# Tuning a nanobody against a bacterial lipoprotein

The target is a Pseudomonadota protein containing an ABC-type transport auxiliary lipoprotein component domain. The site combines strands, their neighboring loops and part of a helix, and the binder is a 116-residue nanobody.

Target sequence: MRLFPIAAALSLAACGTVQSTQYFVLPDSRYIRPATQGGETAVEVRLAEPLKRGGLVYQTDPYRLNTAQNHVWADTLDDMLEAALSNAFNRLDSTRIFVPASRSGSTEKWTVYIDAFQGSYTGKTLISGYAVLPDGTNRPFHIETEQQGDGYAAMTAALEQGLKQAAQQMVE

Starting nanobody: QLQLVESGGGLVQAGGSLRLSCTASGSNYPMGWFRQGPGKEREFVAYISVDGGSTYYADSVKGRFTISRDNAKNTLYLQMNSLKSEDTAVYYCAAYDPEGFPPDVWGKGTRVTVSS

Backbone model:
Amino acid sequence: MRLFPIAAALSLAACGTVQSTQYFVLPDSRYIRPATQGGETAVEVRLAEPLKRGGLVYQTDPYRLNTAQNHVWADTLDDMLEAALSNAFNRLDSTRIFVPASRSGSTEKWTVYIDAFQGSYTGKTLISGYAVLPDGTNRPFHIETEQQGDGYAAMTAALEQGLKQAAQQMVE
Amino acid sequence: QLQLVESGGGLVQAGGSLRLSCTASGSNYPMGWFRQGPGKEREFVAYISVDGGSTYYADSVKGRFTISRDNAKNTLYLQMNSLKSEDTAVYYCAAYDPEGFPPDVWGKGTRVTVSS
Repeated sequence: MRLFPIAAALSLAACGTVQSTQYFVLPDSRYIRPATQGGETAVEVRLAEPLKRGGLVYQTDPYRLNTAQNHVWADTLDDMLEAALSNAFNRLDSTRIFVPASRSGSTEKWTVYIDAFQGSYTGKTLISGYAVLPDGTNRPFHIETEQQGDGYAAMTAALEQGLKQAAQQMVE
Repeated sequence: QLQLVESGGGLVQAGGSLRLSCTASGSNYPMGWFRQGPGKEREFVAYISVDGGSTYYADSVKGRFTISRDNAKNTLYLQMNSLKSEDTAVYYCAAYDPEGFPPDVWGKGTRVTVSS
């Protein structure tokens, strides 16, 4: 009487395909301190909740936002925006030195509230919010920029162009 | 790879109608129509969800244009009624990423000319 062990069949159930994560940057998010003389003004960015989750945000229809699971910012968005806006403000206003809040001990501070930083099913990007200056002045911005190419890279390029326009509106 | 081919463009008098078609090599995508008028940036016209249950229109075409799809034929339609001279453009079919955004694949376009 021979007992043959049943050879365990290799049942490799194919799990679903794992999508690789793509990391996005804003090119102007490396802070460069200007050589000019002047008092420091700290730039602090505060994000609406959907923007804190790391994924690129987009509007899928009039009522819905989605946060991309596999297309994410390479750093925290608020840190990138603090650097990018400080760089932009320094190009627009030579009377002071704008510095990301994480690098400044200054009590003079611009707080920039970002309510939208997103693409849309319409092929446009939206950047909206307002800056609060030390004297309590509010400087709103609402910038729509047409996406010129395909996919998330073109969305990011449109967001970068919109950010430059938002910076101009805030310093006017 | 998803491929999109538009057809149905042509010359039409103002007040007339035209139906555009877009044949896709698959049907698991939200779809849209965009247009580019002479010297203008490409602009949104209409959107339809994967199952056809949700549609959205640019304000300039609401009430005149109807987007629809036939998923058994992998075909997207744009019925354009009450055409105006400002509707003159190259019309592009687009497919969105299956997760909803951004427009990822574009057709080569079909020209619509509305004469006054």

Numbering runs sequentially along each chain, without an antibody scheme. Initially, the binder's Phe44, Tyr47, Tyr56 and Tyr96 gather around target Tyr121, while its CDR3 loop reaches target Tyr58, Asn66, Gly151 and Tyr152. All structures and binding changes here are computed, not measured. Each design mutates the template, meaning the best design so far.

## 1. D97W

Binder Asp97, early in CDR3, only grazes target Tyr152. The D97W substitution is predicted to reduce affinity. No reliable complex emerges, so we can only suspect that the indole is too bulky or that aspartate helps shape the loop.

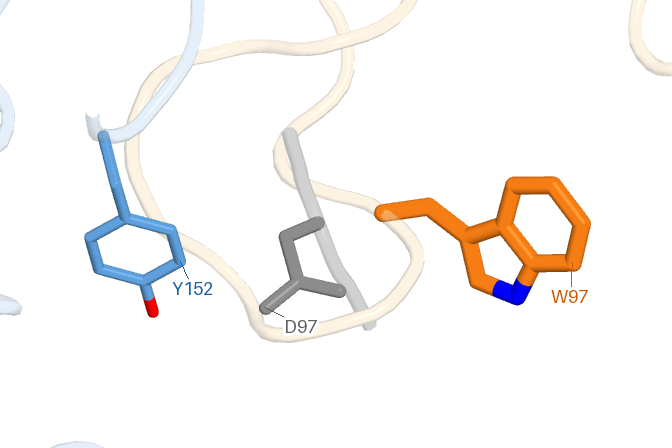
D97W beside target Tyr152, with the old side chain gray, the new one orange and target residues blue. The close-ups each come from a single predicted structure, whose polar contacts are dashed; the discussion ignores those that don't recur across predictions.

## 2. P102E/P103L

Binder Pro102 rests against target Gly151 and Tyr152, and Pro103 shares a backbone hydrogen bond with that glycine. The model suggests that P102E/P103L lowers affinity. The binder's placement becomes uncertain. Losing both prolines may loosen the loop, but neither mutation can be blamed alone.

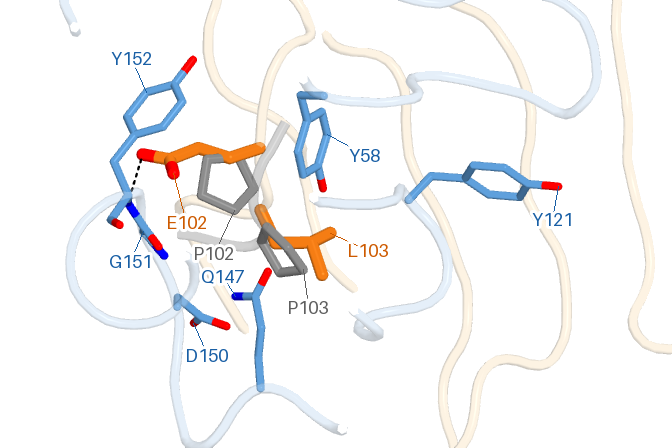
P102E/P103L with target Tyr58, Gly151 and Tyr152.

## 3. Y96I

Binder Tyr96 lies against target Tyr121 and hydrogen-bonds to its backbone. With Y96I, we would expect binding to be compromised. There is no dependable structure to inspect, but isoleucine lacks both the ring and the hydroxyl that probably secure this contact.

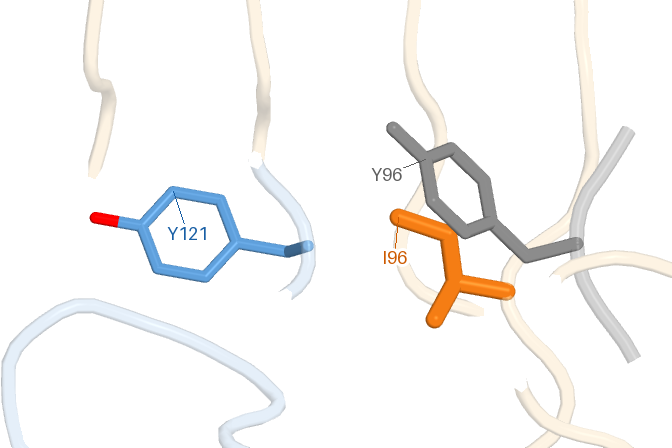
Y96I beside target Tyr121.

## 4. Y56R

Binder Tyr56, at the edge of CDR2, contacts target Asp61, Pro62 and Tyr121. For Y56R, predicted affinity is diminished versus the template. The pose is unresolved. Despite the nearby aspartate, this patch may prefer a hydrophobic surface to a positive charge.

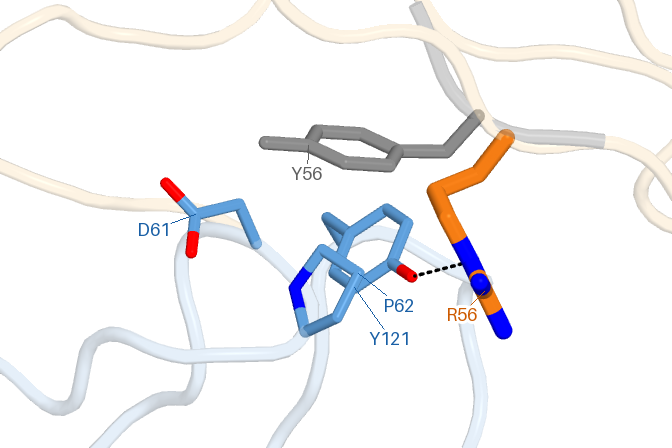
Y56R with target Asp61, Pro62 and Tyr121.

## 5. F101Y

Binder Phe101 touches target Tyr58, Gly119, Ser120, Tyr121 and Met155, and its backbone hydrogen-bonds to target Tyr152. With F101Y, the complex is predicted to form more readily, and this becomes the template. Of those contacts, the more polar tyrosine keeps only Tyr58, so they do not explain the gain.

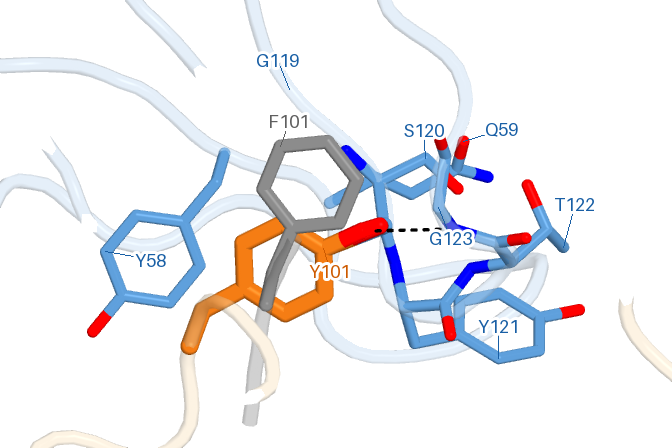
F101Y with target Tyr58, Gly119, Ser120 and Tyr121.

## 6. Y101G/D104A

Binder Tyr101 leans on target Tyr58, while binder Asp104 skims target Asp150 and Gly151. The Y101G/D104A pair greatly enhances predicted affinity and is carried forward.

Neither new residue makes much contact, but the binder's Gly100 backbone now bonds to target Asn66, and its Pro102 reaches target Tyr58. Glycine may let the loop settle, and alanine may relieve repulsion from target Asp150; this design cannot separate the two.

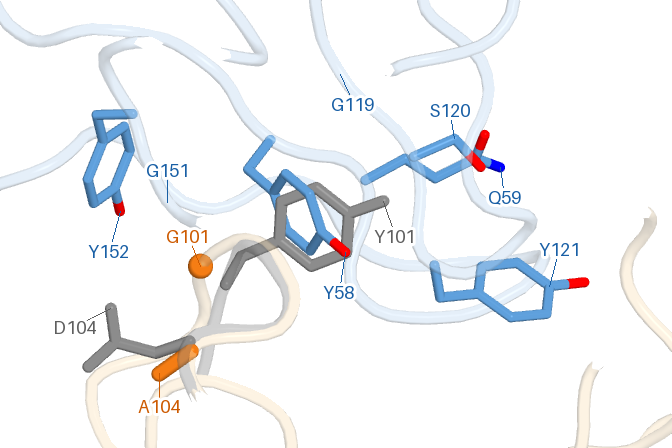
Y101G/D104A with target Tyr58, Gly151 and Tyr152.

## 7. P103D

Binder Pro103 still pairs with target Gly151 through the backbone. The model suggests that P103D leaves affinity far lower than before. It gives no trustworthy pose, though a carboxylate near target Asp150 is plausibly unfavorable.

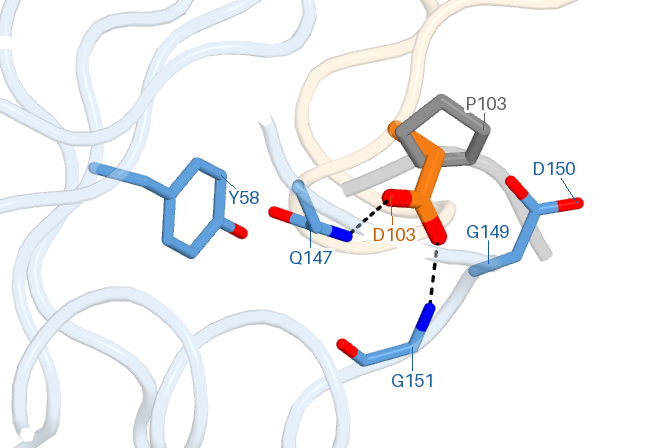
P103D with target Gln147, Asp150 and Gly151.

## 8. G101L

Binder Gly101 only brushes target Tyr58 and Tyr152. If G101L were made, predicted binding would be severely compromised. Leucine contacts target Ala68 and Tyr152, and binder Trp106 meets target Asp150, but binder Gly100 loses its bond to target Asn66. The added packing apparently cannot pay for disturbing the loop.

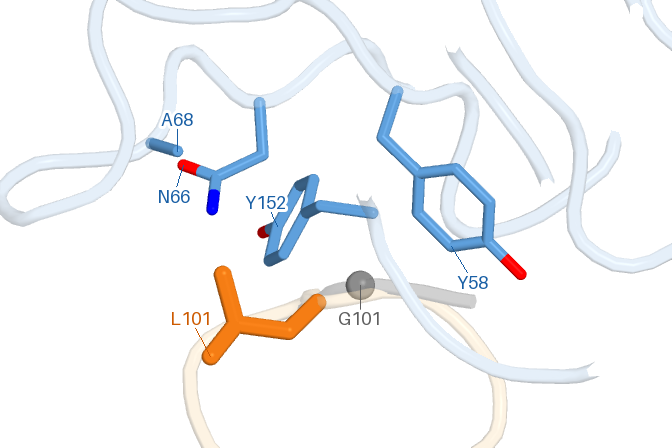
G101L with target Tyr58, Asn66, Ala68 and Tyr152.

## 9. E99D

Binder Glu99 hydrogen-bonds through its backbone to target Asn66. With E99D, predicted affinity is roughly retained, and the template stays.

Aspartate keeps that bond, adds others to target Gln69, Asn70, His71 and Tyr152, and nestles against target Ala68. Neighboring binder residues gain contacts too. The cost of stripping water from these polar groups may cancel the benefit.

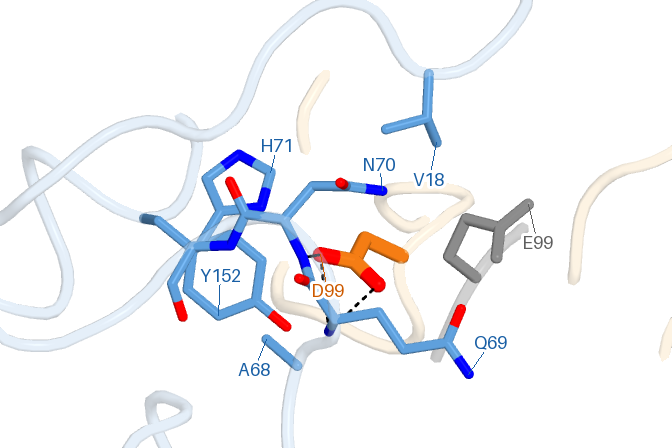
E99D with target Ala68, Gln69, Asn70, His71 and Tyr152.

## 10. P103I

At binder Pro103, the contact is again the backbone bond to target Gly151. If the binder undergoes P103I, its complex is expected to form more readily, so isoleucine joins the template. The same bond persists, leaving the gain unexplained by contacts. Perhaps a β-branched residue suits the local backbone.

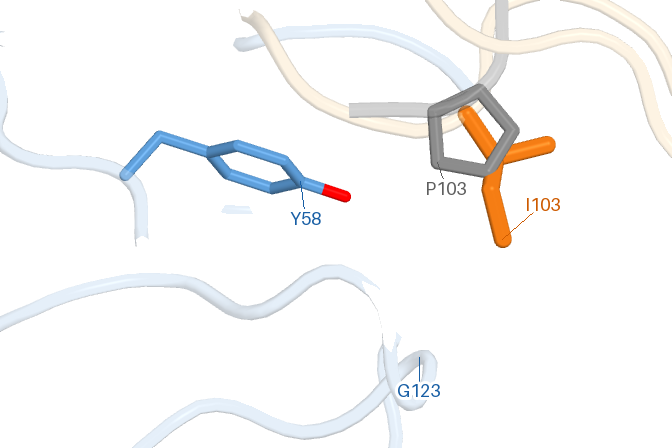
P103I with target Tyr58 and Gly123.

## 11. Y96N

Binder Tyr96 holds target Tyr121 by packing and a hydrogen bond. The Y96N substitution sharply reduces predicted affinity. Asparagine bonds to target Tyr58 instead, while binder Tyr47 and Tyr56 pick up target Thr60 and Tyr121, respectively. As with isoleucine, losing tyrosine's ring and reach is the likely cost.

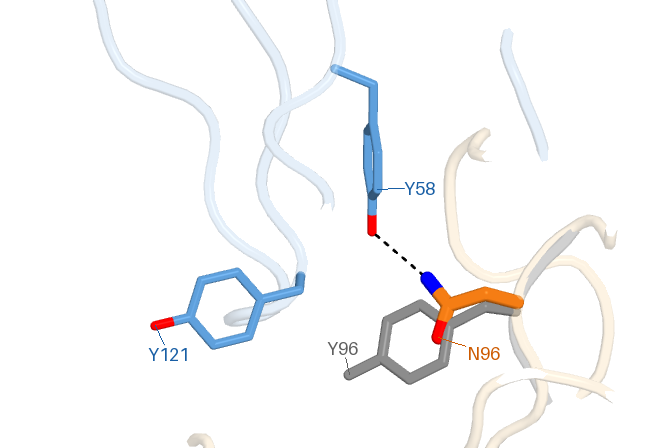
Y96N with target Tyr58 and Tyr121.

## 12. E99Y/P102Y

The binder's Glu99 backbone bonds to target Asn66, and its Pro102 sits among target Tyr58, Gly151, Tyr152 and Met155. The model puts affinity much lower after E99Y/P102Y. The binder cannot be placed reliably. Crowding of the proline's niche is plausible, but either mutation could be responsible.

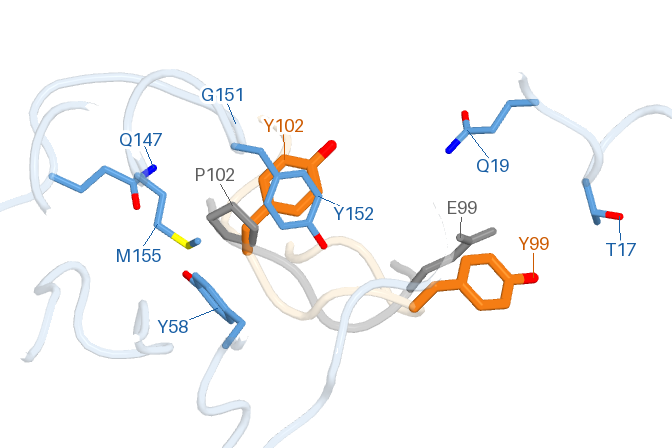
E99Y/P102Y with target Tyr58, Gly151, Tyr152 and Met155.

## 13. G101W/P102L

Binder Gly101 lightly touches target Tyr58 and Tyr152, beside binder Pro102 in its largely hydrophobic niche. With G101W/P102L, modelled binding would suffer badly. Tryptophan engages target Tyr58 and Asn66, leucine keeps only target Tyr152 and Met155, and binder Gly100 loses its bond to Asn66. That loss echoes G101L, although removing proline may also matter.

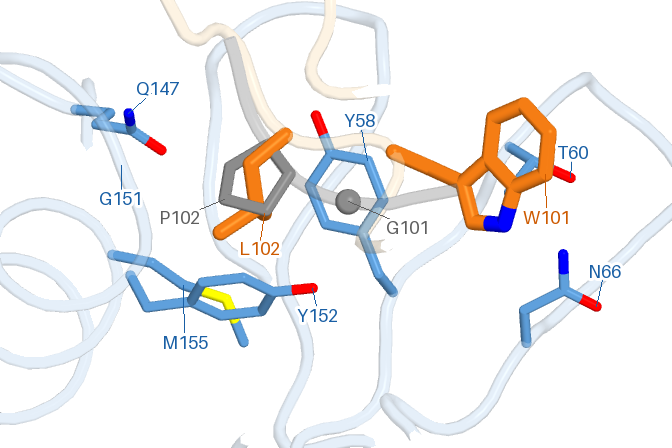
G101W/P102L with target Tyr58, Asn66, Tyr152 and Met155.

## 14. I103K

Binder Ile103 makes the backbone bond to target Gly151. For I103K, predicted affinity falls far below the template's. No convincing pose results. Since aspartate also fares poorly, this position seems to dislike charge of either sign.

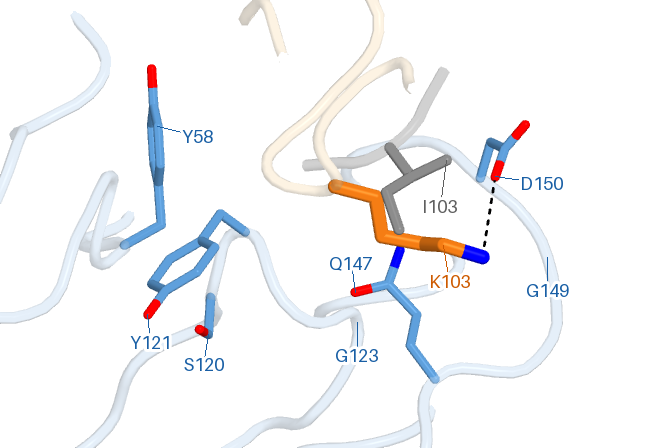
I103K with target Tyr58, Gly123, Gln147 and Asp150.

## 15. G101M

Binder Gly101 has only marginal contact with target Tyr58 and Tyr152. After G101M, the complex is predicted to form less readily. Methionine lies against target Tyr58 and Tyr121, but binder Gly100 again lets go of target Asn66. Even a flexible side chain appears to displace the loop.

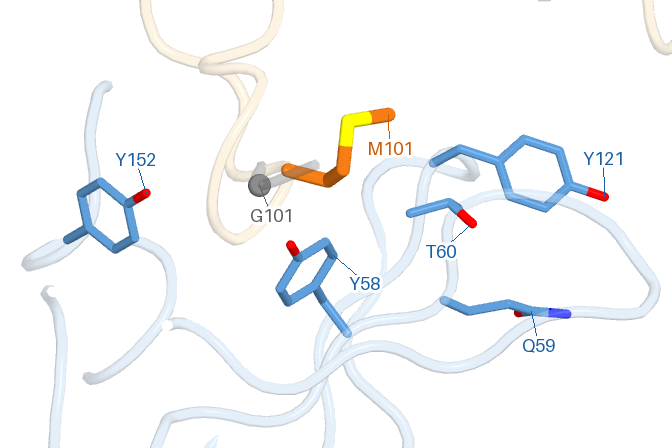
G101M with target Tyr58, Tyr121 and Tyr152.

## 16. Y56L

In this template, binder Tyr56 rests on target Asp61 and Pro62. The Y56L substitution enhances predicted affinity and is kept.

Leucine retains both contacts and adds target Tyr121, which binder Tyr47 releases. Binder Glu41 gains a salt bridge to target Lys124, while binder Arg42 and Gly101 gain hydrogen bonds to target Gln148 and Tyr58, respectively. A smaller hydrophobic residue may let the whole nanobody seat better.

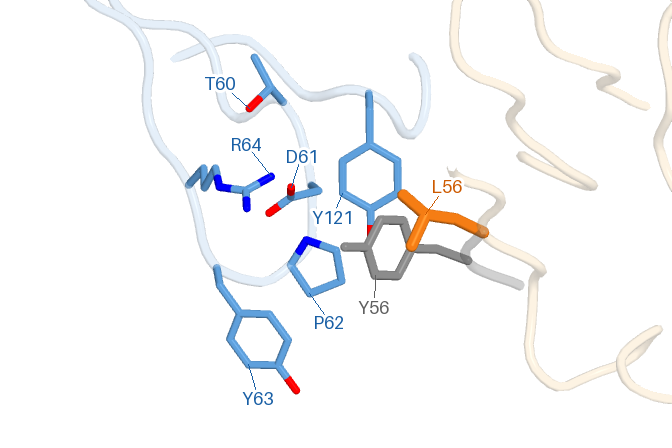
Y56L with target Asp61, Pro62 and Tyr121.

## 17. G101Y

The binder's Gly101 backbone now bonds to target Tyr58. The model suggests that G101Y leaves affinity lower. Tyrosine contacts target Thr60, and despite new contacts nearby, binder Glu99 and Gly100 both lose target Asn66. Because binder Ala104 remains, this reversal supports a benefit from glycine itself, probably through loop geometry.

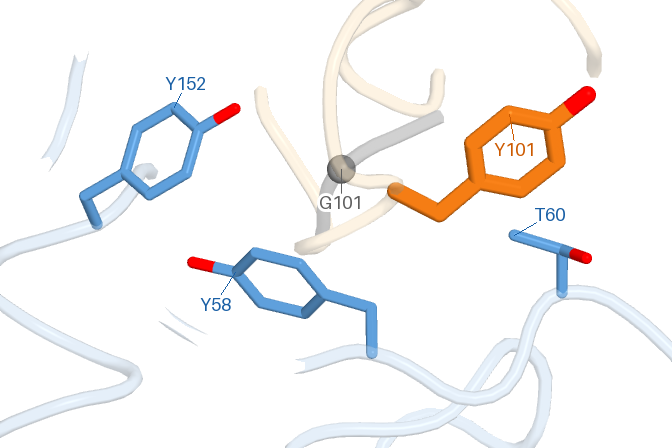
G101Y with target Tyr58, Thr60 and Tyr152.

## 18. G100A

Binder Gly100 bonds through its backbone to target Asn66. If G100A were made, binding would be expected to weaken. Alanine pairs with the backbone of target Tyr152 instead. The loop finds other new contacts but gives up backbone bonds to target Asn66 and Tyr58, suggesting that even a methyl group changes its path.

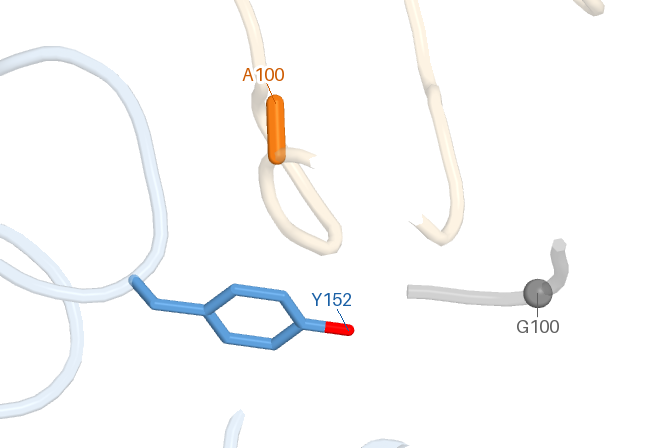
G100A beside target Tyr152, with the old binder laid onto the new pose.

## The resulting nanobody

The best design overall is design 16, which carries Y56L/F101G/P103I/D104A relative to the start. Its predicted binding is far better than the starting nanobody's, and its interface is modelled with confidence.

Final sequence: QLQLVESGGGLVQAGGSLRLSCTASGSNYPMGWFRQGPGKEREFVAYISVDGGSTLYADSVKGRFTISRDNAKNTLYLQMNSLKSEDTAVYYCAAYDPEGGPIAVWGKGTRVTVSS

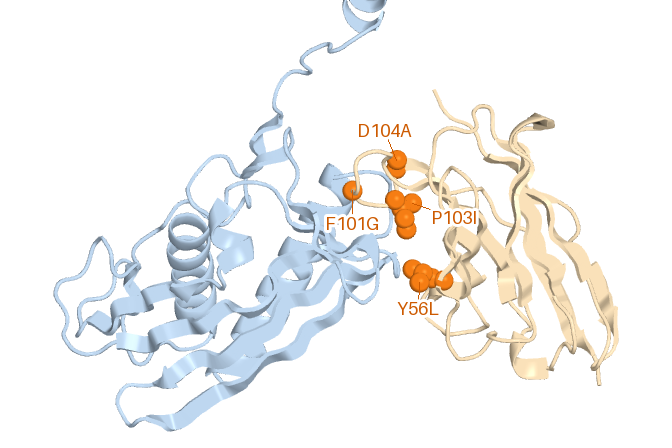
The final complex, with the target pale blue, the binder pale orange and side chains that differ from the start as orange spheres.

## What this target wants

Around target Tyr121 and Thr122, the predictions favor a hydrophobic binder face, with tyrosine at 96 for its ring and hydroxyl, and leucine at 56. Binder Phe34 and Phe44 complete that face, and Glu41, Arg42 and Trp106 add flanking contacts, though none of these was varied.

In CDR3, they favor glycines at 100 and 101, whose backbones meet target Asn66 and Tyr58, and a nonpolar isoleucine at 103, paired with target Gly151. Binder position 99 accepts either acidic residue. Binder Pro102 fills the niche by target Tyr152 and Met155, although neither its contribution nor that of binder Ala104 was isolated.

The predictions argue against charge at binder positions 56 and 103, tryptophan at 97, smaller replacements for Tyr96, and side chains at 100 or 101, even when those add contacts.